The surface we are looking at belongs to small ribosomal subunit protein bS20. The binder covers stretches of helix rich in lysine and arginine, along with a short loop that offers nonpolar side chains and a histidine. Every structure and every verdict on binding here comes from prediction, and none from measurement.

Here is the target: MANIKSAIKRVRVNNDSRLRNQALKSDLRTAVKHVETAVSNNDAATAKTALLTASSKIDKAAQSGVIHRNKANRQKSNLTKKVNSIGA

And here is our starting design, an 89-residue minibinder: SILEEIDDALDEVAKEAGDEFADLADDAGATVDEAMSLEAAGPATSPAALAATRRKLRRKLEKLIEKLEEKDPELAEKLRELAEEFFNQ

Co-folded model of the target and the binder:
């Protein structure tokens, strides 16, 4: 019983963070899709521009705790490899 | 898509459950990325490569869910429901 107040507060904070994280992750995933679309179209100029936008969003998301740093590092590496595959 | 929902749940595991679970979630997340890439390739995708990646993802998710049940049973159940939906389709 002594931890009911603490348990309720922890649940509410986690739910708010989860909703905010899901919205920001959806925005980030859209930026990632723009890179992938440009790569599939073999459009190096668009892909490079989209990569800069996506990389900035990934970095901001990791710094604010929206995504874990491991995911941020993996996403940036994956996207960079895809963009570098154009015309290589 | 269900893979995107699994990816979101894995990131939540990484943030909420501590460093051991963060490593497991990252490992499973890399396999989700692989699966998404294979699905995006469409007809060019090797059926054997897709099947192997799906089996690998199932094993990683089952291991993670089993360990997560004691720490965060609500999140473990959410991840289990998503996994069942993905692998039963």
């Amino acid at each position: 019983m002594a931890n009911i107040k603490s348990a309720i507060k922890r649940v509410r904070v986690n739910n708010d963070s989860r909703l905010r994280n899901q919205a920001l992750k959806s925005d980030l995933r859209t930026a990632v899709k723009h890179v992938e679309t440009a790569v599939s179209n073999n459009d190096a100029a668009t892909a490079k521009t989209a990569l800069l936008t996506a990389s900035s969003k990934i970095d901001k998301a990791a710094q604010s705790g929206v995504i874990h740093r491991n995911k941020a590092n993996r996403q940036k590496s994956n996207l960079t490899k895809k963009v570098n595959s154009i015309g290589a | 898509s269900i893979l995107e929902e699994i990816d979101d749940a894995l990131d939540e595991v990484a943030k909420e459950a501590g460093d051991e679970f963060a490593d497991l979630a990252d490992d499973a997340g890399a396999t989700v990325d692989e699966a998404m890439s294979l699905e995006a390739a469409g007809p060019a995708t090797s059926p054997a490569a897709l099947a192997a990646t799906r089996r690998k993802l199932r094993r990683k998710l089952e291991k993670l869910i089993e360990k997560l049940e004691e720490k965060d049973p609500e999140l473990a159940e959410k991840l289990r429901e998503l996994a069942e939906e993905f692998f039963n389709q």

At the outset, the binder's first helix pairs Asp7, Asp8 and Asp11 with the target's Lys71, Arg29 and Lys25, respectively. Its second helix brings Asp26 and Asp33 to target Arg74. Each round makes substitutions in the best binder so far, which we call the current lead.

We begin with lysine 15 to leucine. Against the starting design, this variant is predicted to bind tighter, and it becomes the current lead. The lysine, on the first helix, hydrogen bonds to the backbone of target Val66, but holds its positive charge near target Lys25. Leucine gives up that bond and lies along the target loop from Gly65 to His68. Less repulsion and broader packing probably account for the gain.

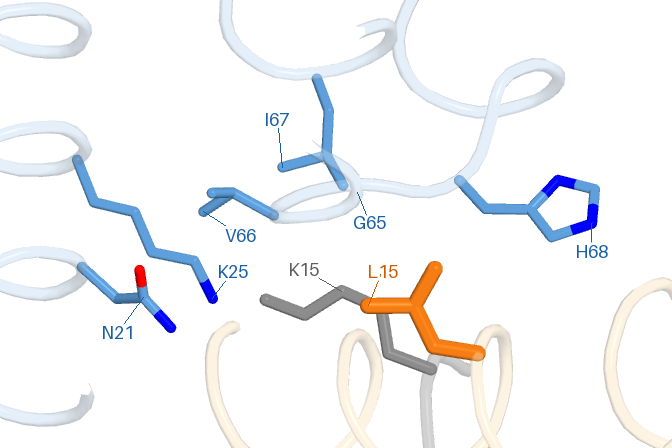
Lysine 15 to leucine near target Lys25 and Gly65 to His68, with the old side chain gray, the new one orange and target residues blue. Dashes in these pictures mark polar contacts in a single prediction; the text goes by what most predictions agree on, which may be fewer bonds.

Round two combines aspartate 7 to asparagine with alanine 14 to glutamine. Carrying both, the modelled complex appears far less stable than the current lead. Binder Asp7 forms salt bridges with target Arg29 and Lys71, whereas neutral asparagine keeps only a hydrogen bond to Lys71. Glutamine rests against target His68, as alanine does. The lost charge is a plausible cause, though we cannot separate it from the added bulk.

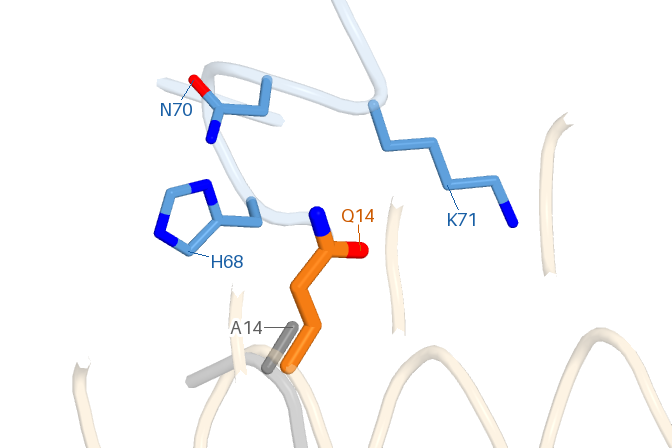
Alanine 14 to glutamine, with target His68, Asn70 and Lys71.

Next comes leucine 15 to tryptophan. Once it is introduced, the design is expected to be a weaker binder. Tryptophan touches target Gly65 and hydrogen bonds to its backbone, but loses leucine's contacts with Val66, Ile67 and His68. The large, rigid ring seems to fit this loop less well.

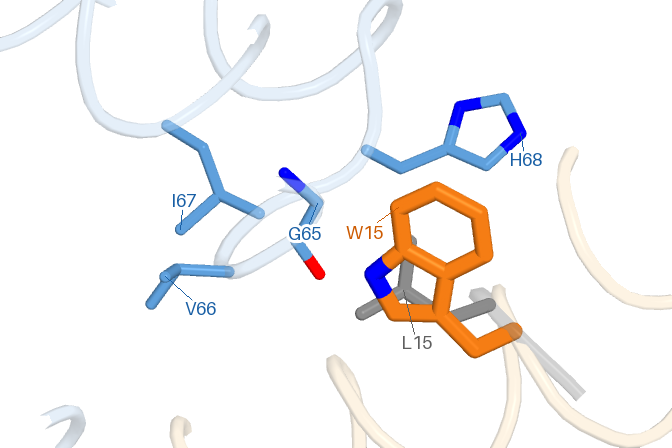
Leucine 15 to tryptophan, beside target Gly65 to His68.

If we change glutamate 4 to tryptophan and alanine 30 to glutamine, the computed verdict is essentially no change, and we keep the current lead. Binder position 4 still leans on target Arg29, and position 30 on target Arg74. Both seem to have room for larger side chains, although binder Asp7 loses its bridge to Arg29.

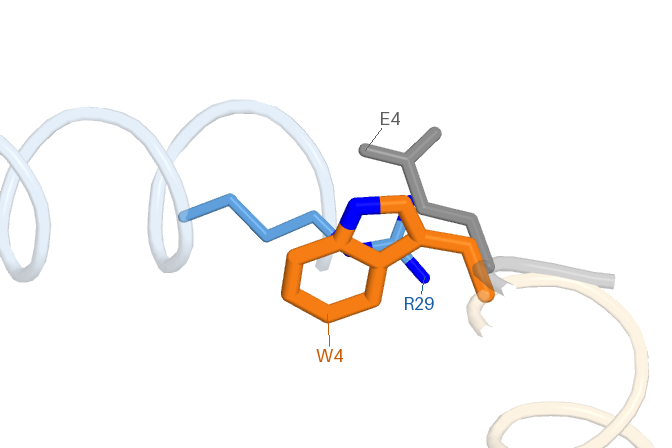
Glutamate 4 to tryptophan, with target Arg29.

Round five takes leucine 15 to valine, aspartate 26 to proline and lysine 78 to glycine. Compared with the current lead, predicted binding is weaker. The binder shifts, and the shorter valine reaches only target Ile67. Proline trades the salt bridge with target Arg74 for contact with His68, Asn70 and Lys71, while the glycine, on the fourth helix, merely grazes target Ile4. Proline and glycine can also unsettle helices, so any of these substitutions could contribute.

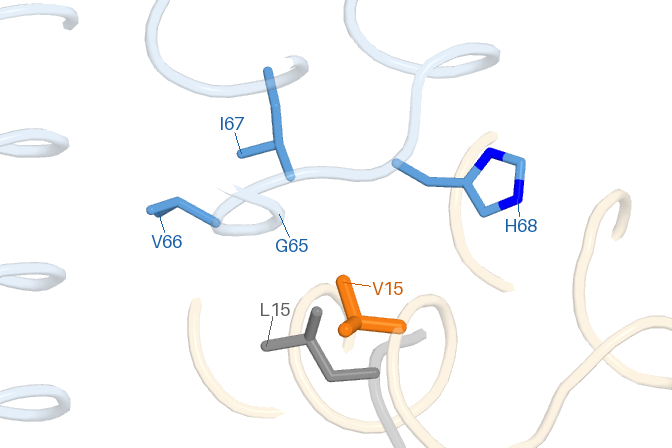
Leucine 15 to valine near target Gly65 to His68, with the old binder laid onto the new pose.

Now we change aspartate 7 to histidine, aspartate 11 to arginine and leucine 15 to methionine. With these, the predicted complex looks far less stable, and the binder cannot be placed reliably. In the current lead, those aspartates between them engage target Lys25, Arg29 and Lys71. Removing their charges and adding a positive one probably spoils that match, while methionine's part is unknown.

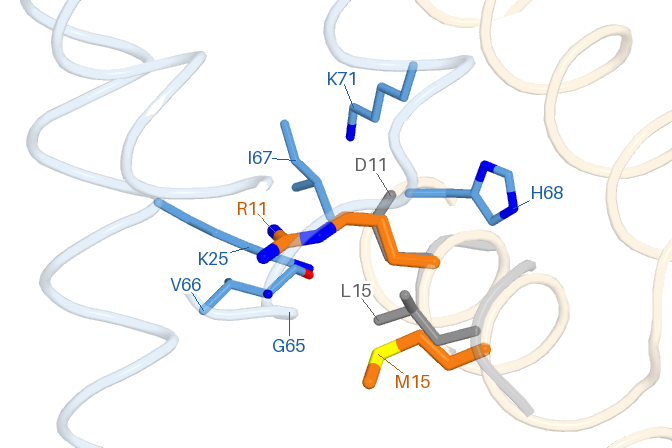
Leucine 15 to methionine and aspartate 11 to arginine, laid onto the earlier pose near target Lys25, Gly65 to His68, and Lys71.

Round seven is aspartate 72 to valine. The design is predicted to become neither a tighter nor a weaker binder, and the substitution is not kept. This position sits in a binder loop, where neither side chain makes lasting contact with the target.

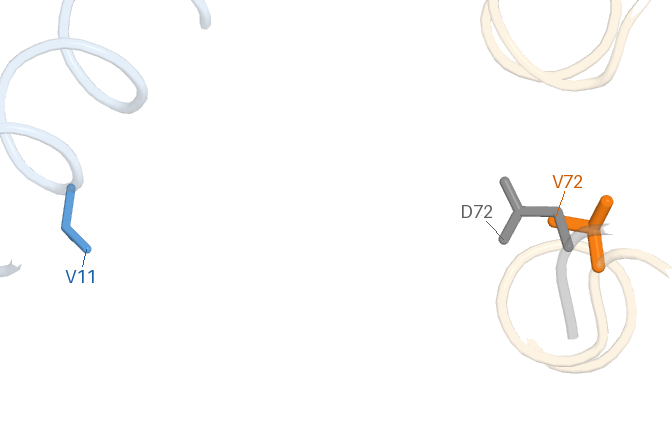
Aspartate 72 to valine, with target Val11.

If aspartate 11 goes to glutamate, the prediction is impaired binding. The aspartate bridges target Lys25 and Lys71. Glutamate loses those salt bridges, instead lying against Ile67, His68 and Lys71 and hydrogen bonding to the His68 backbone. Binder Asp8 also loses its bridge to Lys25. The charge is unchanged, so the extra length apparently puts it in a less useful place.

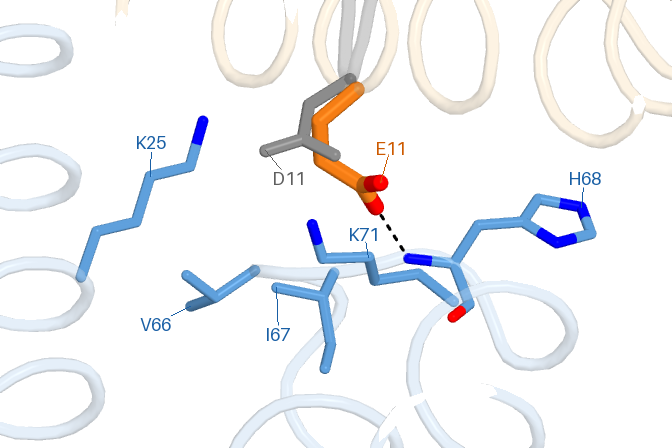
Aspartate 11 to glutamate, with target Lys25, Ile67, His68 and Lys71.

Round nine pairs serine 37 to aspartate with lysine 56 to arginine. Set against the current lead, the variant is computed to bind tighter, and both substitutions go forward. On the second helix, serine only brushes target Lys82, while aspartate forms a salt bridge with it, despite the target's nearby Glu36. Binder Asp33 also regains a hydrogen bond to target Asn78. Position 56 has no stable contact either way, so the new bridge is the likelier explanation, though it is not tested alone.

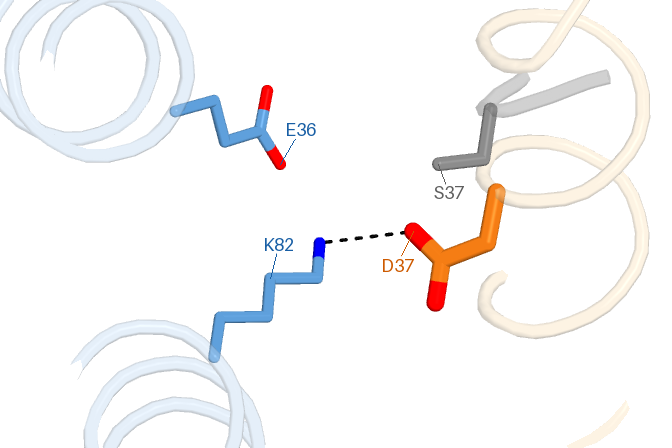
Serine 37 to aspartate, with target Glu36 and Lys82.

Then we take aspartate 33 to arginine. Carrying it, the modelled complex appears far less stable. The aspartate holds target Arg74 through a salt bridge and Asn78 through a hydrogen bond, whereas the variant has no trustworthy placement. A positive side chain facing Arg74 presumably turns attraction into repulsion.

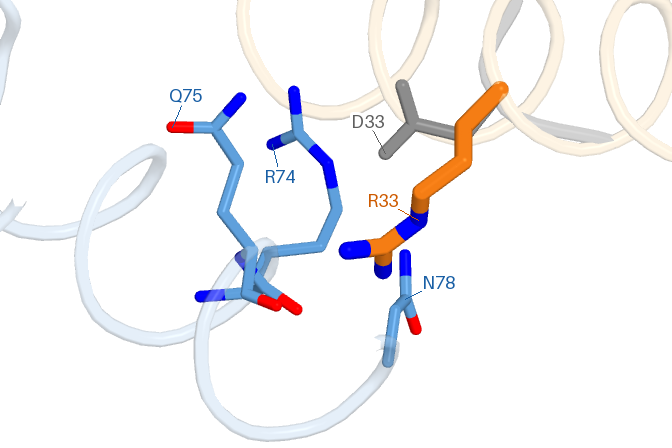
Aspartate 33 to arginine, laid onto the earlier pose near target Arg74, Gln75 and Asn78.

Once we change aspartate 7 to proline, the design becomes a far weaker binder in the prediction. No dependable arrangement of the complex emerges. Proline cannot replace the bridges to target Arg29 and Lys71, and, lacking a backbone amide hydrogen, it may also distort the first helix.

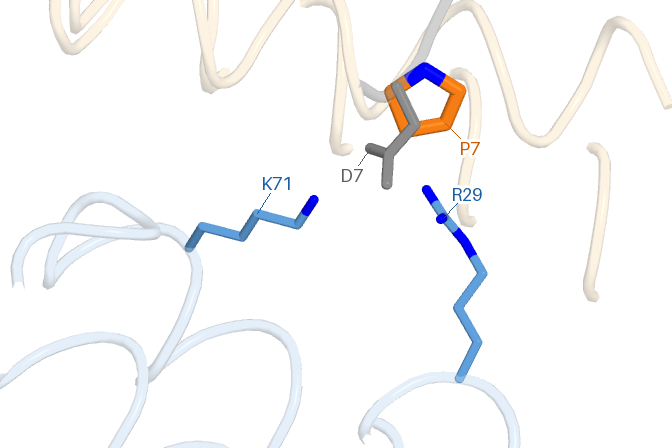
Aspartate 7 to proline, laid onto the earlier pose near target Arg29 and Lys71.

For glutamate 16 to valine together with aspartate 37 to leucine, the computed verdict is a large impairment. Leucine has no charge to offer target Lys82 and hardly reaches it. Valine drops a faint contact with target Arg18, and binder Glu12 loses its bridge to that residue. The lost charge pairing may explain the result, but we cannot apportion it between the substitutions.

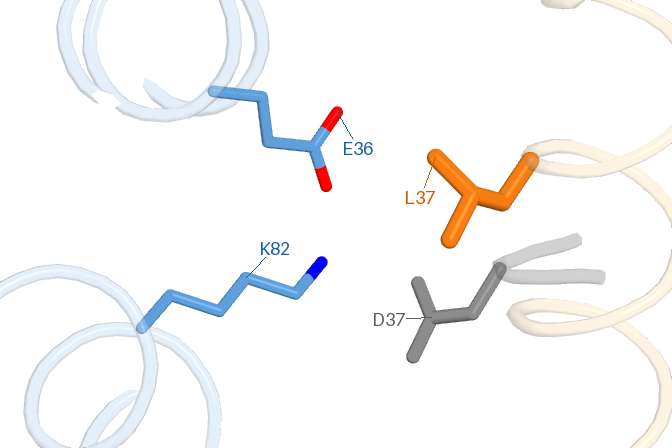
Aspartate 37 to leucine, with target Glu36 and Lys82.

Round thirteen brings alanine 14 to glycine, alanine 30 to arginine and leucine 61 to isoleucine. Relative to the current lead, the variant is predicted to bind more weakly. Without alanine's methyl group, position 14 nearly loses touch with target His68. Position 30 still skims target Arg74, now with a like charge, and position 61 stays out of the interface. Salt bridges from the first helix also rearrange, leaving several possible causes.

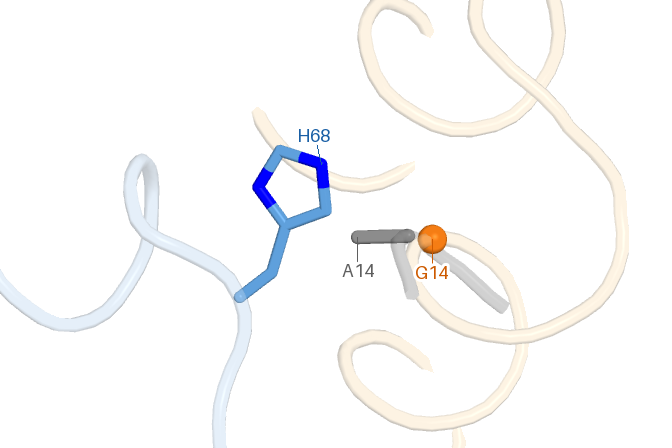
Alanine 14 to glycine near target His68, with the old binder laid onto the new pose.

With valine 13 to isoleucine, the modelled complex appears about as stable as the current lead, which stays in place. Although this position is on the first helix, neither side chain steadily engages the target. The bridge from binder Glu12 to target Arg18 disappears here too, suggesting that it matters little.

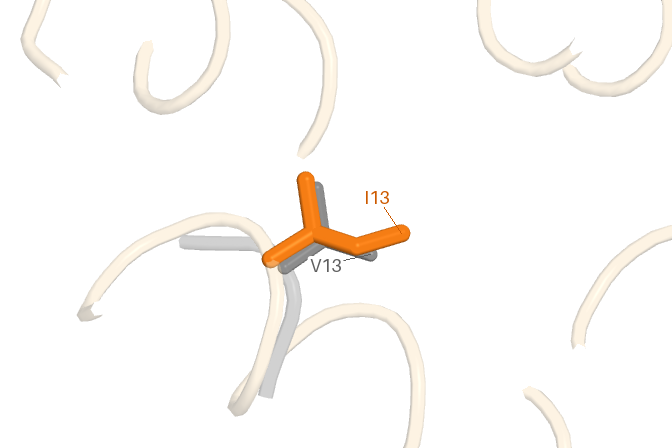
Valine 13 to isoleucine, with no target residue close enough to draw.

Round fifteen changes glutamate 5 to aspartate, glutamate 16 to histidine and aspartate 26 to leucine. With these in place, the design is predicted to be a tighter binder, and it takes over as the current lead. Leucine gives up the salt bridge to target Arg74, keeps the backbone hydrogen bond, and extends its packing from target Asn70 to His68 and Lys71. Binder Ala30 also settles against Arg74. Neither Asp5 nor His16 of the binder holds a steady contact, but that is not enough to credit the leucine.

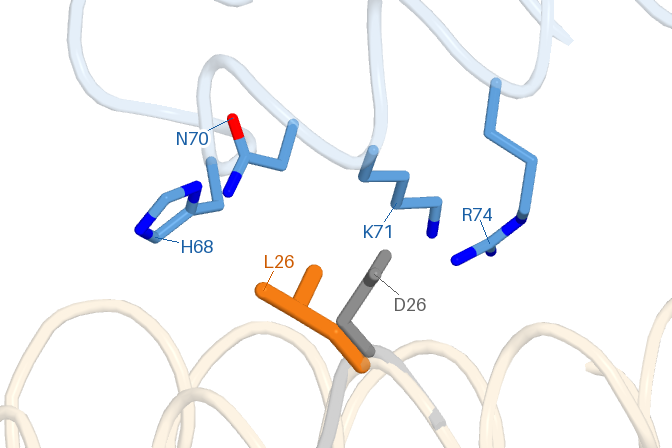
Aspartate 26 to leucine, with target His68, Asn70, Lys71 and Arg74.

If alanine 14 to glycine is introduced alone, the predicted verdict is severe impairment. The methyl group that rests on target His68 is gone, and the binder's position becomes uncertain. Alanine probably serves both as a small packing surface and as a support for the helix, which glycine makes more flexible.

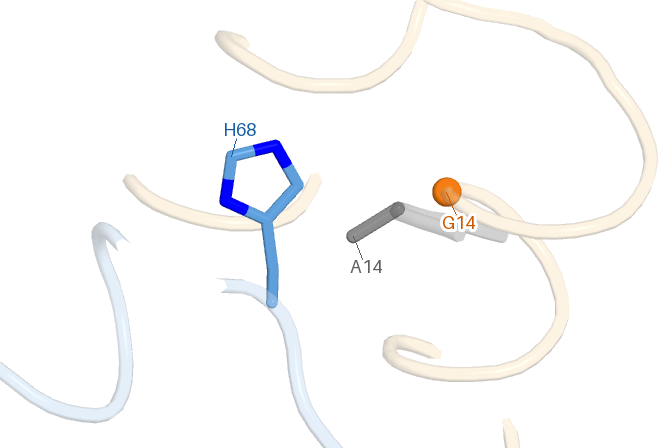
Alanine 14 to glycine, laid onto the earlier pose near target His68.

Round seventeen combines alanine 14 to glycine, leucine 26 to aspartate and threonine 45 to alanine. Versus the current lead, expected binding is far weaker. Glycine scarcely meets target His68, and aspartate exchanges packing against His68 and Lys71 for the bridge to target Arg74. Position 45, in a binder loop, has no regular contact before or after. Given the previous round, glycine could be enough to explain this.

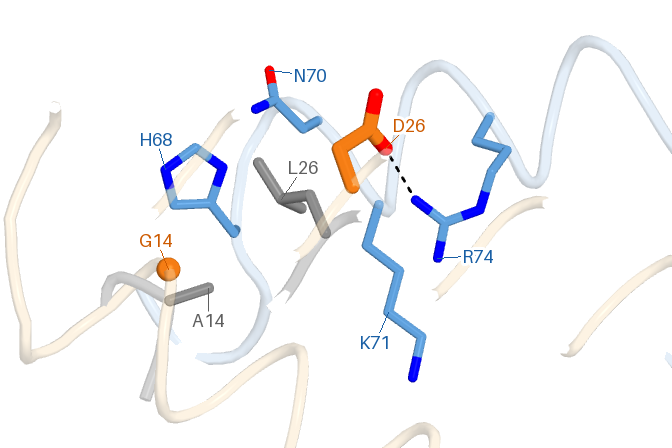
Leucine 26 to aspartate and alanine 14 to glycine, with target His68, Asn70, Lys71 and Arg74.

Carrying leucine 26 to aspartate and alanine 30 to arginine, the computed complex appears less stable than the current lead. Aspartate again trades packing for a bridge to target Arg74, while the new arginine takes alanine's place against that same positive residue. Binder Asp7 and Asp8 also lose their bridges to target Arg29 and Lys25, picking up Arg74 and Lys71. Repulsion at position 30 may be disturbing the wider interface.

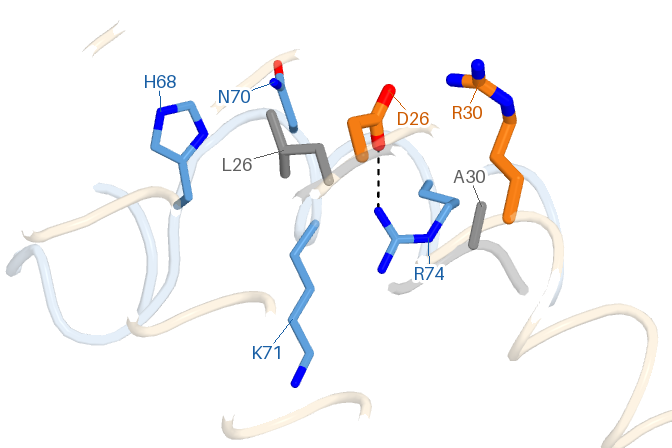
Leucine 26 to aspartate and alanine 30 to arginine, with target His68, Asn70, Lys71 and Arg74.

Now take leucine 26 to aspartate by itself. The design is predicted to bind neither tighter nor weaker, so the current lead keeps its leucine. Packing against target His68 and Lys71 is lost, but the Arg74 bridge returns, as does binder Asp33's hydrogen bond to target Asn78. These apparently balance. That points to the arginine as the problem in round eighteen, and it leaves the gain in round fifteen unexplained by the contacts.

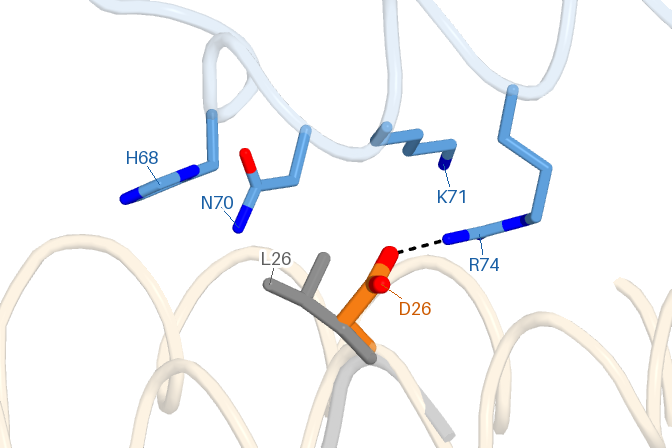
Leucine 26 to aspartate, with target His68, Asn70, Lys71 and Arg74.

The best design overall is therefore the one from round fifteen, predicted to bind far better than the start. It carries glutamate 5 to aspartate, lysine 15 to leucine, glutamate 16 to histidine, aspartate 26 to leucine, serine 37 to aspartate and lysine 56 to arginine.

Here is its sequence: SILEDIDDALDEVALHAGDEFADLALDAGATVDEAMDLEAAGPATSPAALAATRRRLRRKLEKLIEKLEEKDPELAEKLRELAEEFFNQ

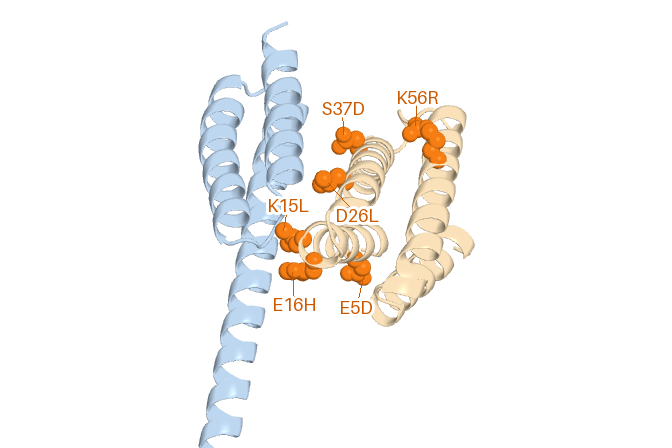
The whole final complex, with the target pale blue, the binder pale orange and side chains that differ from the start as orange spheres.

So what does this target want? The predictions favor acidic side chains facing its lysines and arginines, with compact nonpolar ones against its loop. On the binder's first helix, Asp7, Asp8 and Asp11 engage target Lys25, Arg29 and Lys71, and position 11 prefers aspartate to glutamate. Binder Ala14 rests on target His68, and leucine at 15 suits the loop better than lysine or tryptophan. On the second helix, aspartates at 33 and 37 meet target Arg74 and Lys82, while position 26 accepts either leucine's packing or aspartate's charge.

The predictions disfavor stripping away the interface charges at binder positions 7, 11, 33 and probably 37. They also argue against facing target Arg74 with an arginine, clearly at position 33 and probably at 30, and against putting proline at 7 or glycine at 14, on the binding face of the first helix.